Engineer: The target is the CRISPR type III-B/RAMP module-associated protein Cmr5 from Candidatus Saccharibacteria.

Target sequence: MNGAVDQRYFDAAYDLLSKNGKDSTFFERLRGYASSMAVMMRHTSLPAAVLVYGSDGDTKDRKATLETVRAILEQLGESSISSNDLRGYYDEDKAKQAVICSNVLSSLLAIRQVCLMLIGEEVHQHGKK

Starting minibinder: SKEREEFLLEVLKDLEEFLKERIKENPDNEELKAILEAAEQLMKAMESGGGVSESEITKIAIELIEEFIKILEQ

Co-folded model of the target and the binder:
Amino acid sequence: MNGAVDQRYFDAAYDLLSKNGKDSTFFERLRGYASSMAVMMRHTSLPAAVLVYGSDGDTKDRKATLETVRAILEQLGESSISSNDLRGYYDEDKAKQAVICSNVLSSLLAIRQVCLMLIGEEVHQHGKK
Amino acid sequence: SKEREEFLLEVLKDLEEFLKERIKENPDNEELKAILEAAEQLMKAMESGGGVSESEITKIAIELIEEFIKILEQ
């Protein structure tokens, strides 16, 4: 099921990502990881996806994806996930778990759309020079 | 820690349920069955208090989740 990007989430993601000093290469990678995280959540669970994306493994981009989600949710004041441990998630009732999952998915969709827009803006600017 | 291990067990138990559901949909898929067996063995090792470190449990759990997704995207 594909939902439209929530404007509040889009605006928060844009505010955070347009000011981070990164280039289109970073936004291409972040867009891909946000898509992959959403797929992982769909087929497994939010805790499994956070375990994978919060790991200290080979990729800083997975952590950047997760941290961007957290920053969006903090800015919006919405229920979120802890940076290091999802034990609190499992302690919540199912309704609250669903809200947290929905908020994370809304953030990931917003990240994807903002990254696509920022890549397009950079190409346009360089093409004019 | 006991809290981190409990979290990992919950994640693995959820993964086990997802695997069983997908195996019902694709009963001939030996790769899914192998992942399920590995997940069950990891959980047994964790519950027995065997000498598997928390970092090893985490690494194996991540690998199992990634392999599961890889198979589903084939």

Analyst: All structures and binding outcomes here are computational predictions, not experimental measurements.

Engineer: The first variant is I69M, in the binder's helix 3, where isoleucine rests against the target's Met40 and His43. What happens?

Analyst: Predicted binding is improved, making this the reference. Methionine keeps those partners and adds the target's Val39, probably because its longer, flexible chain reaches farther.

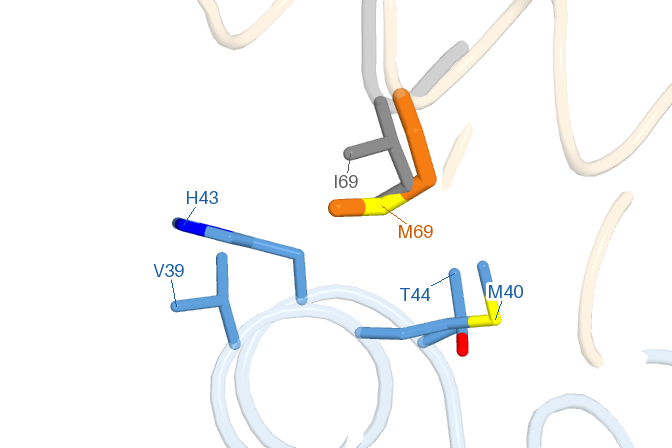
I69M beside the target's Val39, Met40 and His43, with the old side chain gray, the new one orange and target residues blue. Dashes in these pictures mark polar contacts in a single prediction; only those that persist from model to model count as bonds in the text.

Engineer: What about E66Y? That helix 3 glutamate forms a salt bridge with the target's Arg62.

Analyst: Predicted binding is greatly reduced. Tyrosine only grazes Arg62, apparently giving up the charge pair for little in return. The binder's Arg22 also loses its hydrogen bond to the target's His43.

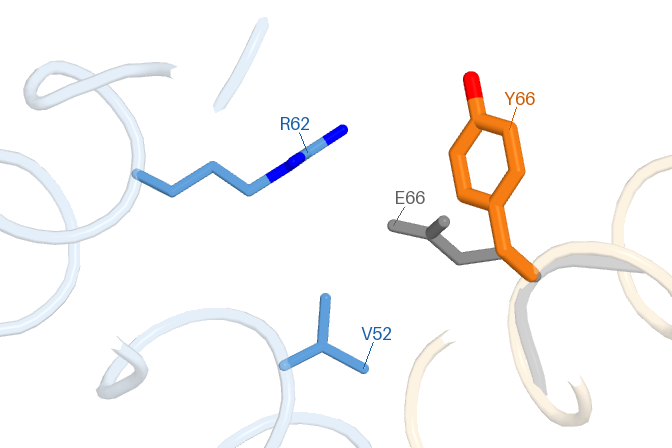
E66Y with the target's Val52 and Arg62.

Engineer: E73R reverses a charge near the end of helix 3, where glutamate has no lasting contact with the target.

Analyst: It reduces predicted binding. Arginine finds no partner either. The binder's Val11 and Asp14 lose packing against the target's Tyr90, but local contacts don't explain the result.

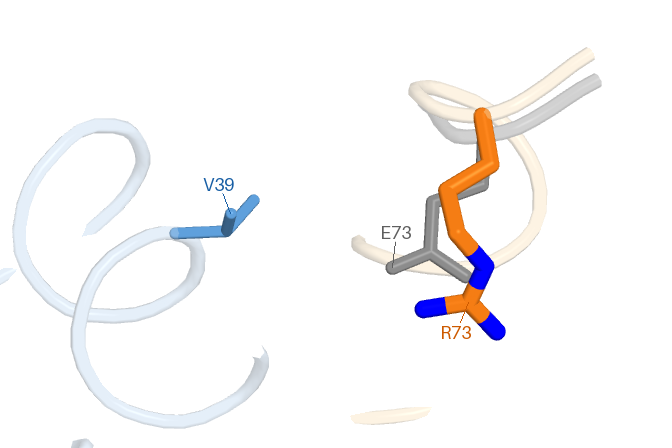
E73R with the target's Val39.

Engineer: Suppose F18Y accompanies E66Y. Phe18, in helix 1, lies against the target's Thr44 and Ser45, while Glu66 pairs with its Arg62.

Analyst: Predicted binding is sharply reduced. Tyr18 hydrogen-bonds to the Thr44 backbone but leaves Ser45. Tyr66 meets the target's Val52 and hydrogen-bonds to Arg62. Since E66Y alone is already costly, the effect of F18Y is unclear.

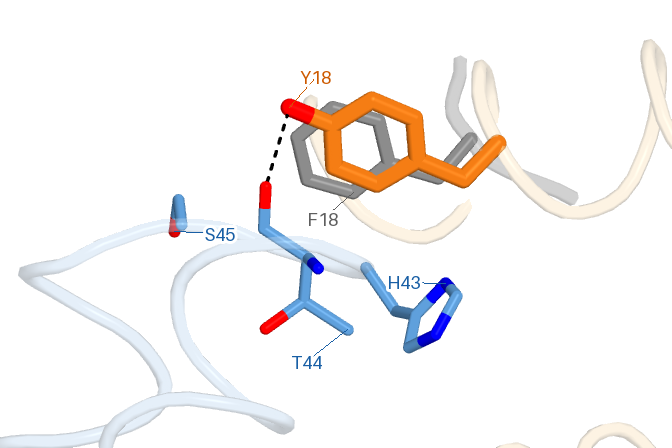
F18Y with the target's His43, Thr44 and Ser45.

Engineer: And I62E with E66F? The binder's Ile62, in helix 3, covers the target's Leu51 and Val52, and Glu66 holds the salt bridge.

Analyst: The pair greatly reduces predicted binding. Glu62 keeps Leu51 and hydrogen-bonds to the target's Ser55 but loses Val52, while Phe66 hardly reaches Arg62. A charge on a hydrophobic patch and the missing bridge could both contribute.

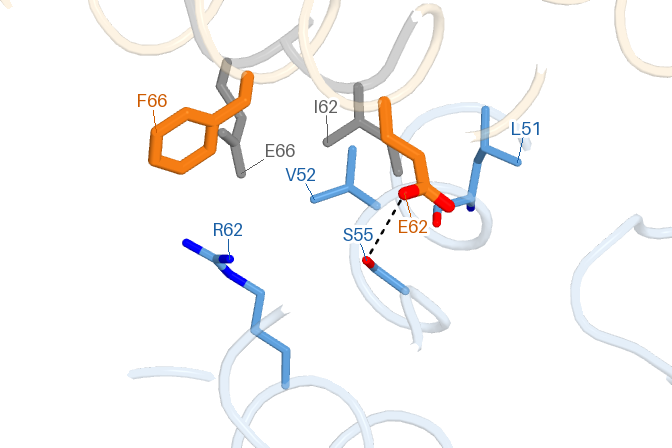
I62E and E66F with the target's Leu51, Val52, Ser55 and Arg62.

Engineer: L8M replaces a helix 1 leucine that leans on the target's Leu51.

Analyst: Predicted binding is reduced. Methionine touches the same residue, so the contacts offer no clear cause; perhaps branched leucine fits more snugly.

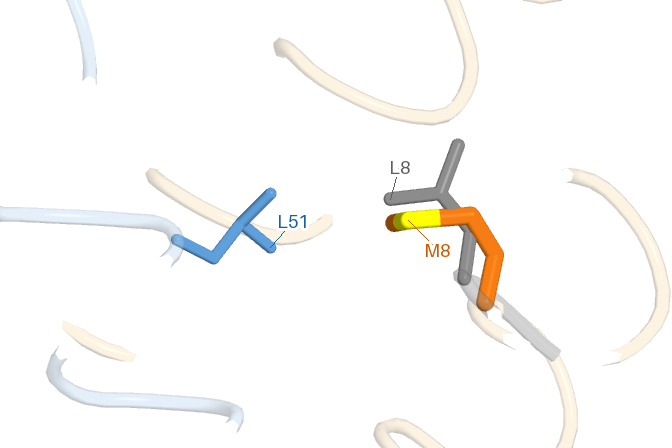
L8M with the target's Leu51.

Engineer: How does I65T fare? This helix 3 isoleucine sits against the target's Met40, Ala48 and Val52.

Analyst: Predicted binding is essentially unchanged, and the reference keeps isoleucine. Threonine loses Ala48 but retains Met40 and Val52, suggesting that a smaller side chain with similar branching suffices.

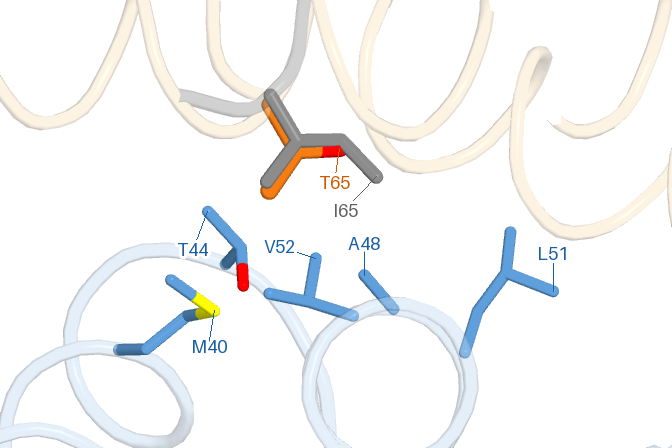
I65T with the target's Met40, Ala48 and Val52.

Engineer: Take E10N with R22Q, both in helix 1. Glu10 lies against the target's Tyr90, and Arg22 hydrogen-bonds to its His43.

Analyst: Together they improve predicted binding and join Met69 in the reference. Asn10 stays on Tyr90, while Gln22 has no persistent partner. The binder's Glu3 and Phe7 gain the target's Asp85 and Leu51, respectively, as Val11 and Asp14 lose Tyr90. Helix 1 may settle differently, but neither substitution can be credited alone.

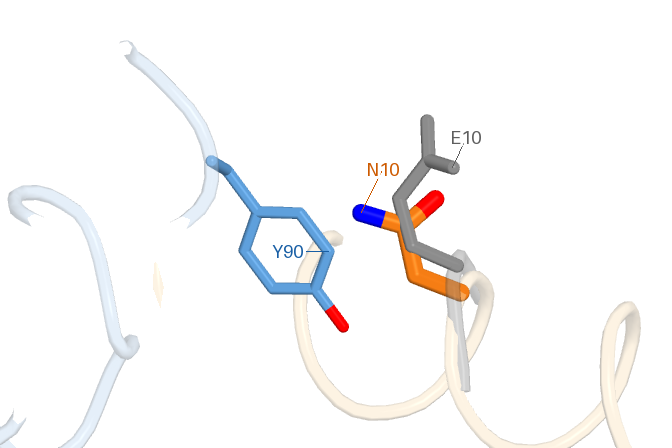
E10N with the target's Tyr90.

Engineer: K24A shortens a helix 1 lysine that doesn't engage the target.

Analyst: That leaves predicted binding about unchanged, so lysine stays. Alanine also makes no stable contact, consistent with a position outside the interface.

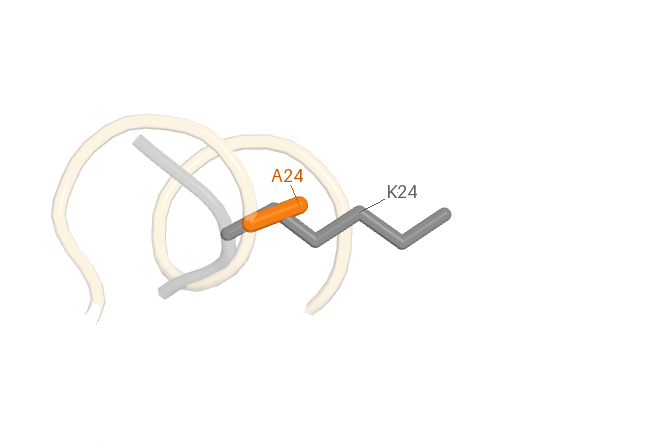
K24A, with no target residue near enough to draw.

Engineer: E66W puts tryptophan in place of the glutamate paired with the target's Arg62.

Analyst: Predicted binding is roughly unchanged, and Glu66 remains. Tryptophan spreads over the target's Met40, Val52 and Arg62. Its broad ring may repay the lost salt bridge by reaching Met40, which tyrosine and phenylalanine miss, although they appear in an earlier reference.

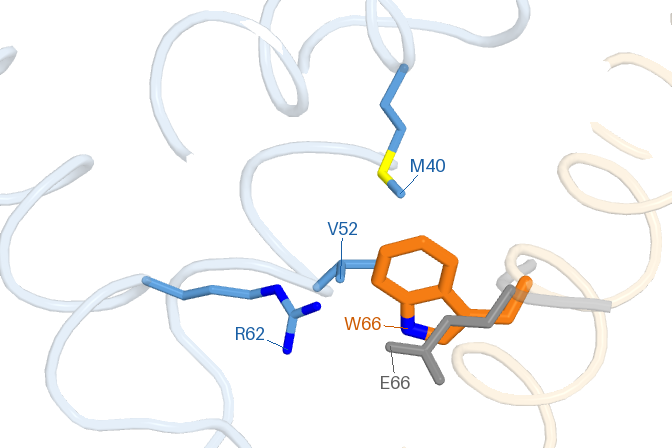
E66W with the target's Met40, Val52 and Arg62.

Engineer: What does V11S do? The helix 1 valine nestles against the target's Pro47 and Ala48.

Analyst: Predicted binding is heavily reduced. Serine merely brushes those residues and Tyr90. It is probably too small and polar for this nonpolar surface.

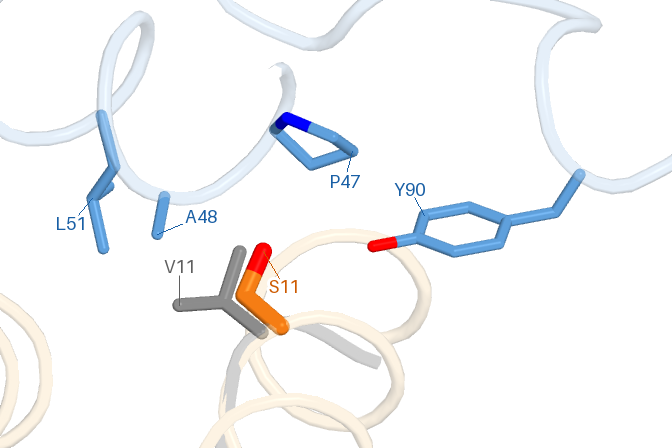
V11S with the target's Pro47, Ala48 and Tyr90.

Engineer: A61Y enlarges a helix 3 alanine that just skims the target's Leu51.

Analyst: This greatly reduces predicted binding. Tyrosine contacts the target's Ala48 and Leu51, but the binder's Val11 loses Ala48, and its Arg4 trades a hydrogen bond to the target's Asn84 backbone for a salt bridge with Asp85. The ring may crowd helix 1 out of position.

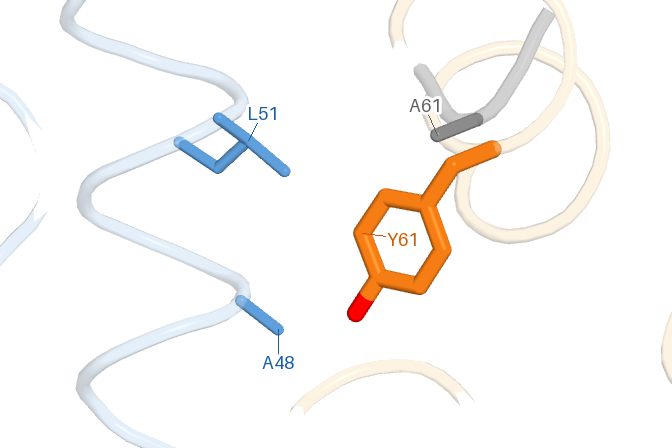
A61Y with the target's Ala48 and Leu51.

Engineer: Consider N10Q with A61D. Asn10 touches the target's Tyr90, and Ala61 sits at the edge of its Leu51.

Analyst: Predicted binding is severely reduced. No reliable bound arrangement emerges, so new contacts can't be described. A charge beside hydrophobic Leu51 is a plausible problem, but N10Q may contribute too.

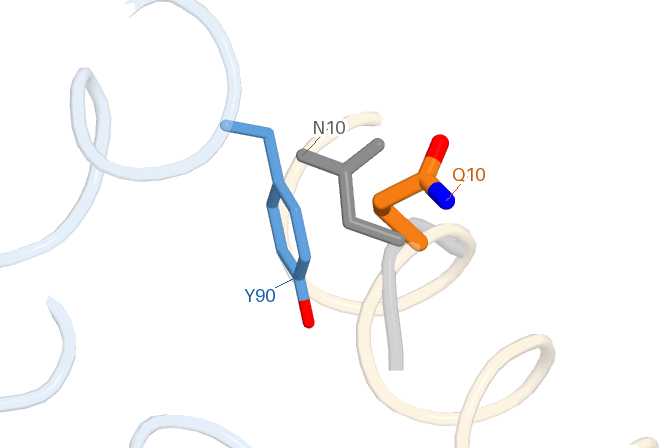
N10Q with the target's Tyr90.

Engineer: F7V changes a helix 1 phenylalanine spanning the target's Pro47, Leu51, Asp85, Leu86 and Tyr90.

Analyst: The reduction in predicted binding is large. Of those partners, valine retains only Leu86. It seems too short to bridge the target's helical surface and neighboring loop.

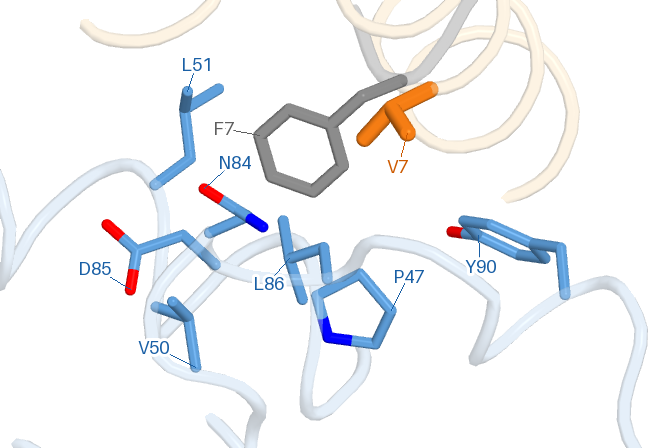
F7V with the target's Pro47, Leu51, Asp85, Leu86 and Tyr90.

Engineer: And I62L, swapping the isoleucine on the target's Leu51 and Val52 for its isomer?

Analyst: Predicted binding is reduced. Leucine keeps both and adds the target's Ser55, but the binder's Phe7 loses Leu51. Different branching may disturb how the helices share that residue.

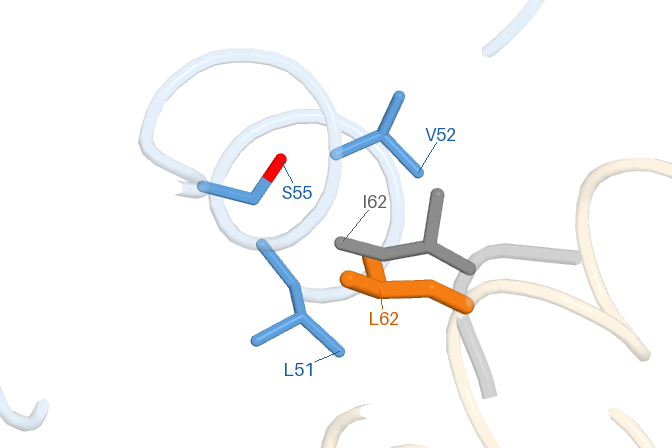
I62L with the target's Leu51, Val52 and Ser55.

Engineer: L8F comes with A61T. Leu8 rests on the target's Leu51, which Ala61 scarcely reaches.

Analyst: The combination reduces predicted binding. Both new side chains contact Leu51, while the binder's Val11 loses the target's Pro47, and Arg4 loses its bond to the target's Asn84. Crowding is plausible, though either substitution could be responsible.

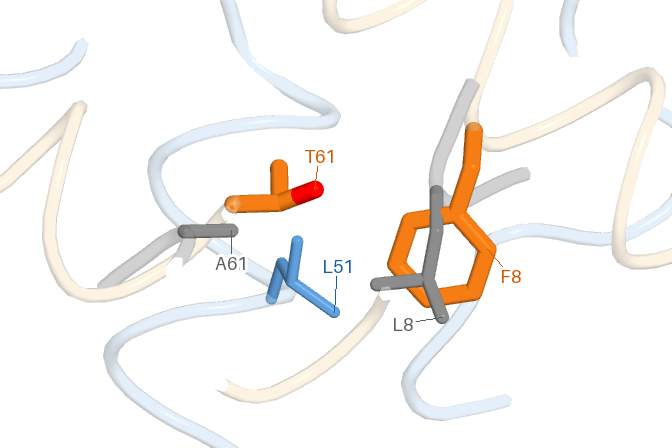
L8F and A61T with the target's Leu51.

Engineer: What about M69L? Methionine there touches the target's Val39, Met40 and His43.

Analyst: With leucine, predicted binding is reduced. Like the original isoleucine, it contacts Met40 and His43 but misses Val39, supporting the idea that reach matters here.

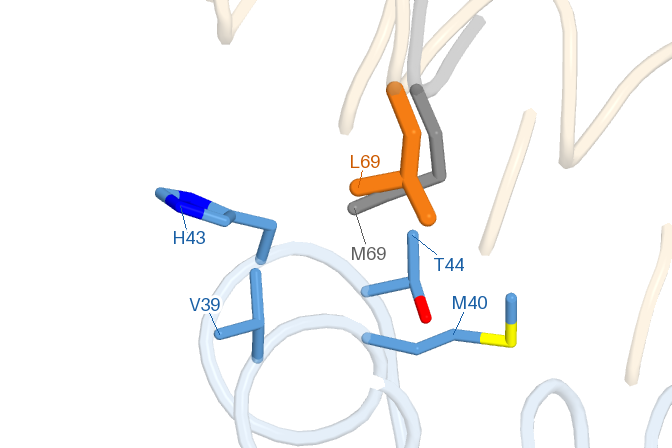
M69L with the target's Val39, Met40 and His43.

Engineer: F7L puts leucine where phenylalanine links the target's Pro47 and Leu51 with Asp85, Leu86 and Tyr90.

Analyst: Predicted binding is reduced, though less than with valine. Leucine holds Asp85, Leu86 and Tyr90 but loses Pro47 and Leu51. The trend suggests that this site rewards broad hydrophobic coverage.

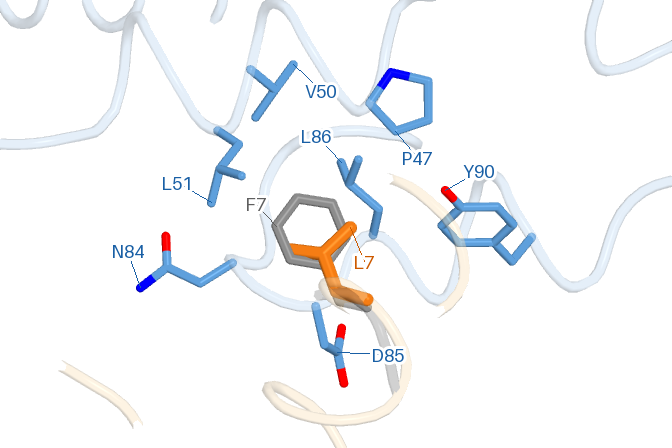
F7L with the target's Pro47, Leu51, Asp85, Leu86 and Tyr90.

Engineer: Take R4Q with F68L. Arg4, in helix 1, hydrogen-bonds to the target's Asn84 backbone, and Phe68, in helix 3, lies against its Thr44.

Analyst: Predicted binding is strongly reduced. Gln4 loses the bond and only skims the target's Asp85. Leu68 hardly meets Thr44, which the binder's Phe18 also leaves. Both ends of the interface seem to loosen, but the substitutions' effects can't be separated.

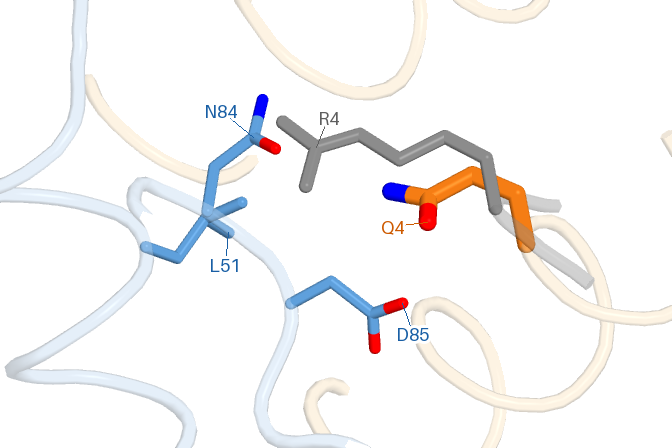
R4Q with the target's Asn84 and Asp85.

Engineer: Which design is best overall?

Analyst: The reference carrying E10N, R22Q and I69M. Its predicted binding is greatly improved over the start, and its interface is modelled with confidence.

Final sequence: SKEREEFLLNVLKDLEEFLKEQIKENPDNEELKAILEAAEQLMKAMESGGGVSESEITKIAIELIEEFMKILEQ

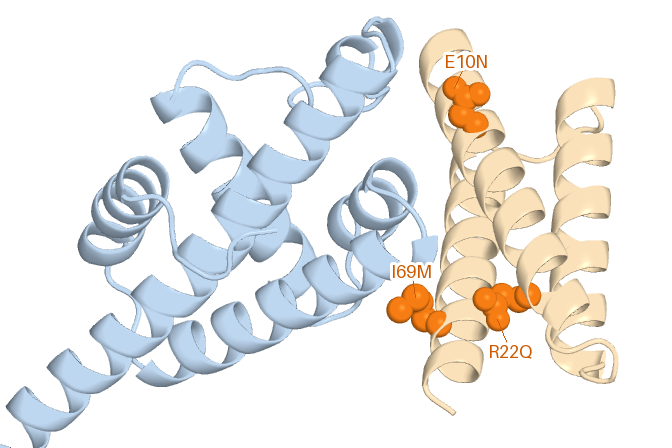
The final complex, with the target pale blue, the binder pale orange and side chains that differ from the start as orange spheres.

Engineer: What does this target want from a binder?

Analyst: The predictions favor closely fitted hydrophobic side chains on helices 1 and 3. Position 7 prefers phenylalanine's broad ring across the target's helical surface and loop, position 11 a nonpolar valine against Pro47 and Ala48, and position 69 a methionine long enough to reach Val39. Around the target's Leu51, they favor the binder's Leu8, Ile62 and a small Ala61. Position 65 tolerates threonine.

At the edges, the binder's Glu66 pairs with the target's Arg62, with tryptophan a comparable alternative. Asn10 and Gln22 are favored as a pair. The binder's Arg4 bonds to the target's Asn84 backbone, and Phe18 and Phe68 cover its Thr44, though none of these is changed alone.

The predictions argue against shrinking binder positions 7 or 11, tyrosine at 61 or 66, arginine at 73 and, less certainly, acidic residues beside the target's Leu51. Extra contacts are not expected to help if they unsettle the neighboring fit.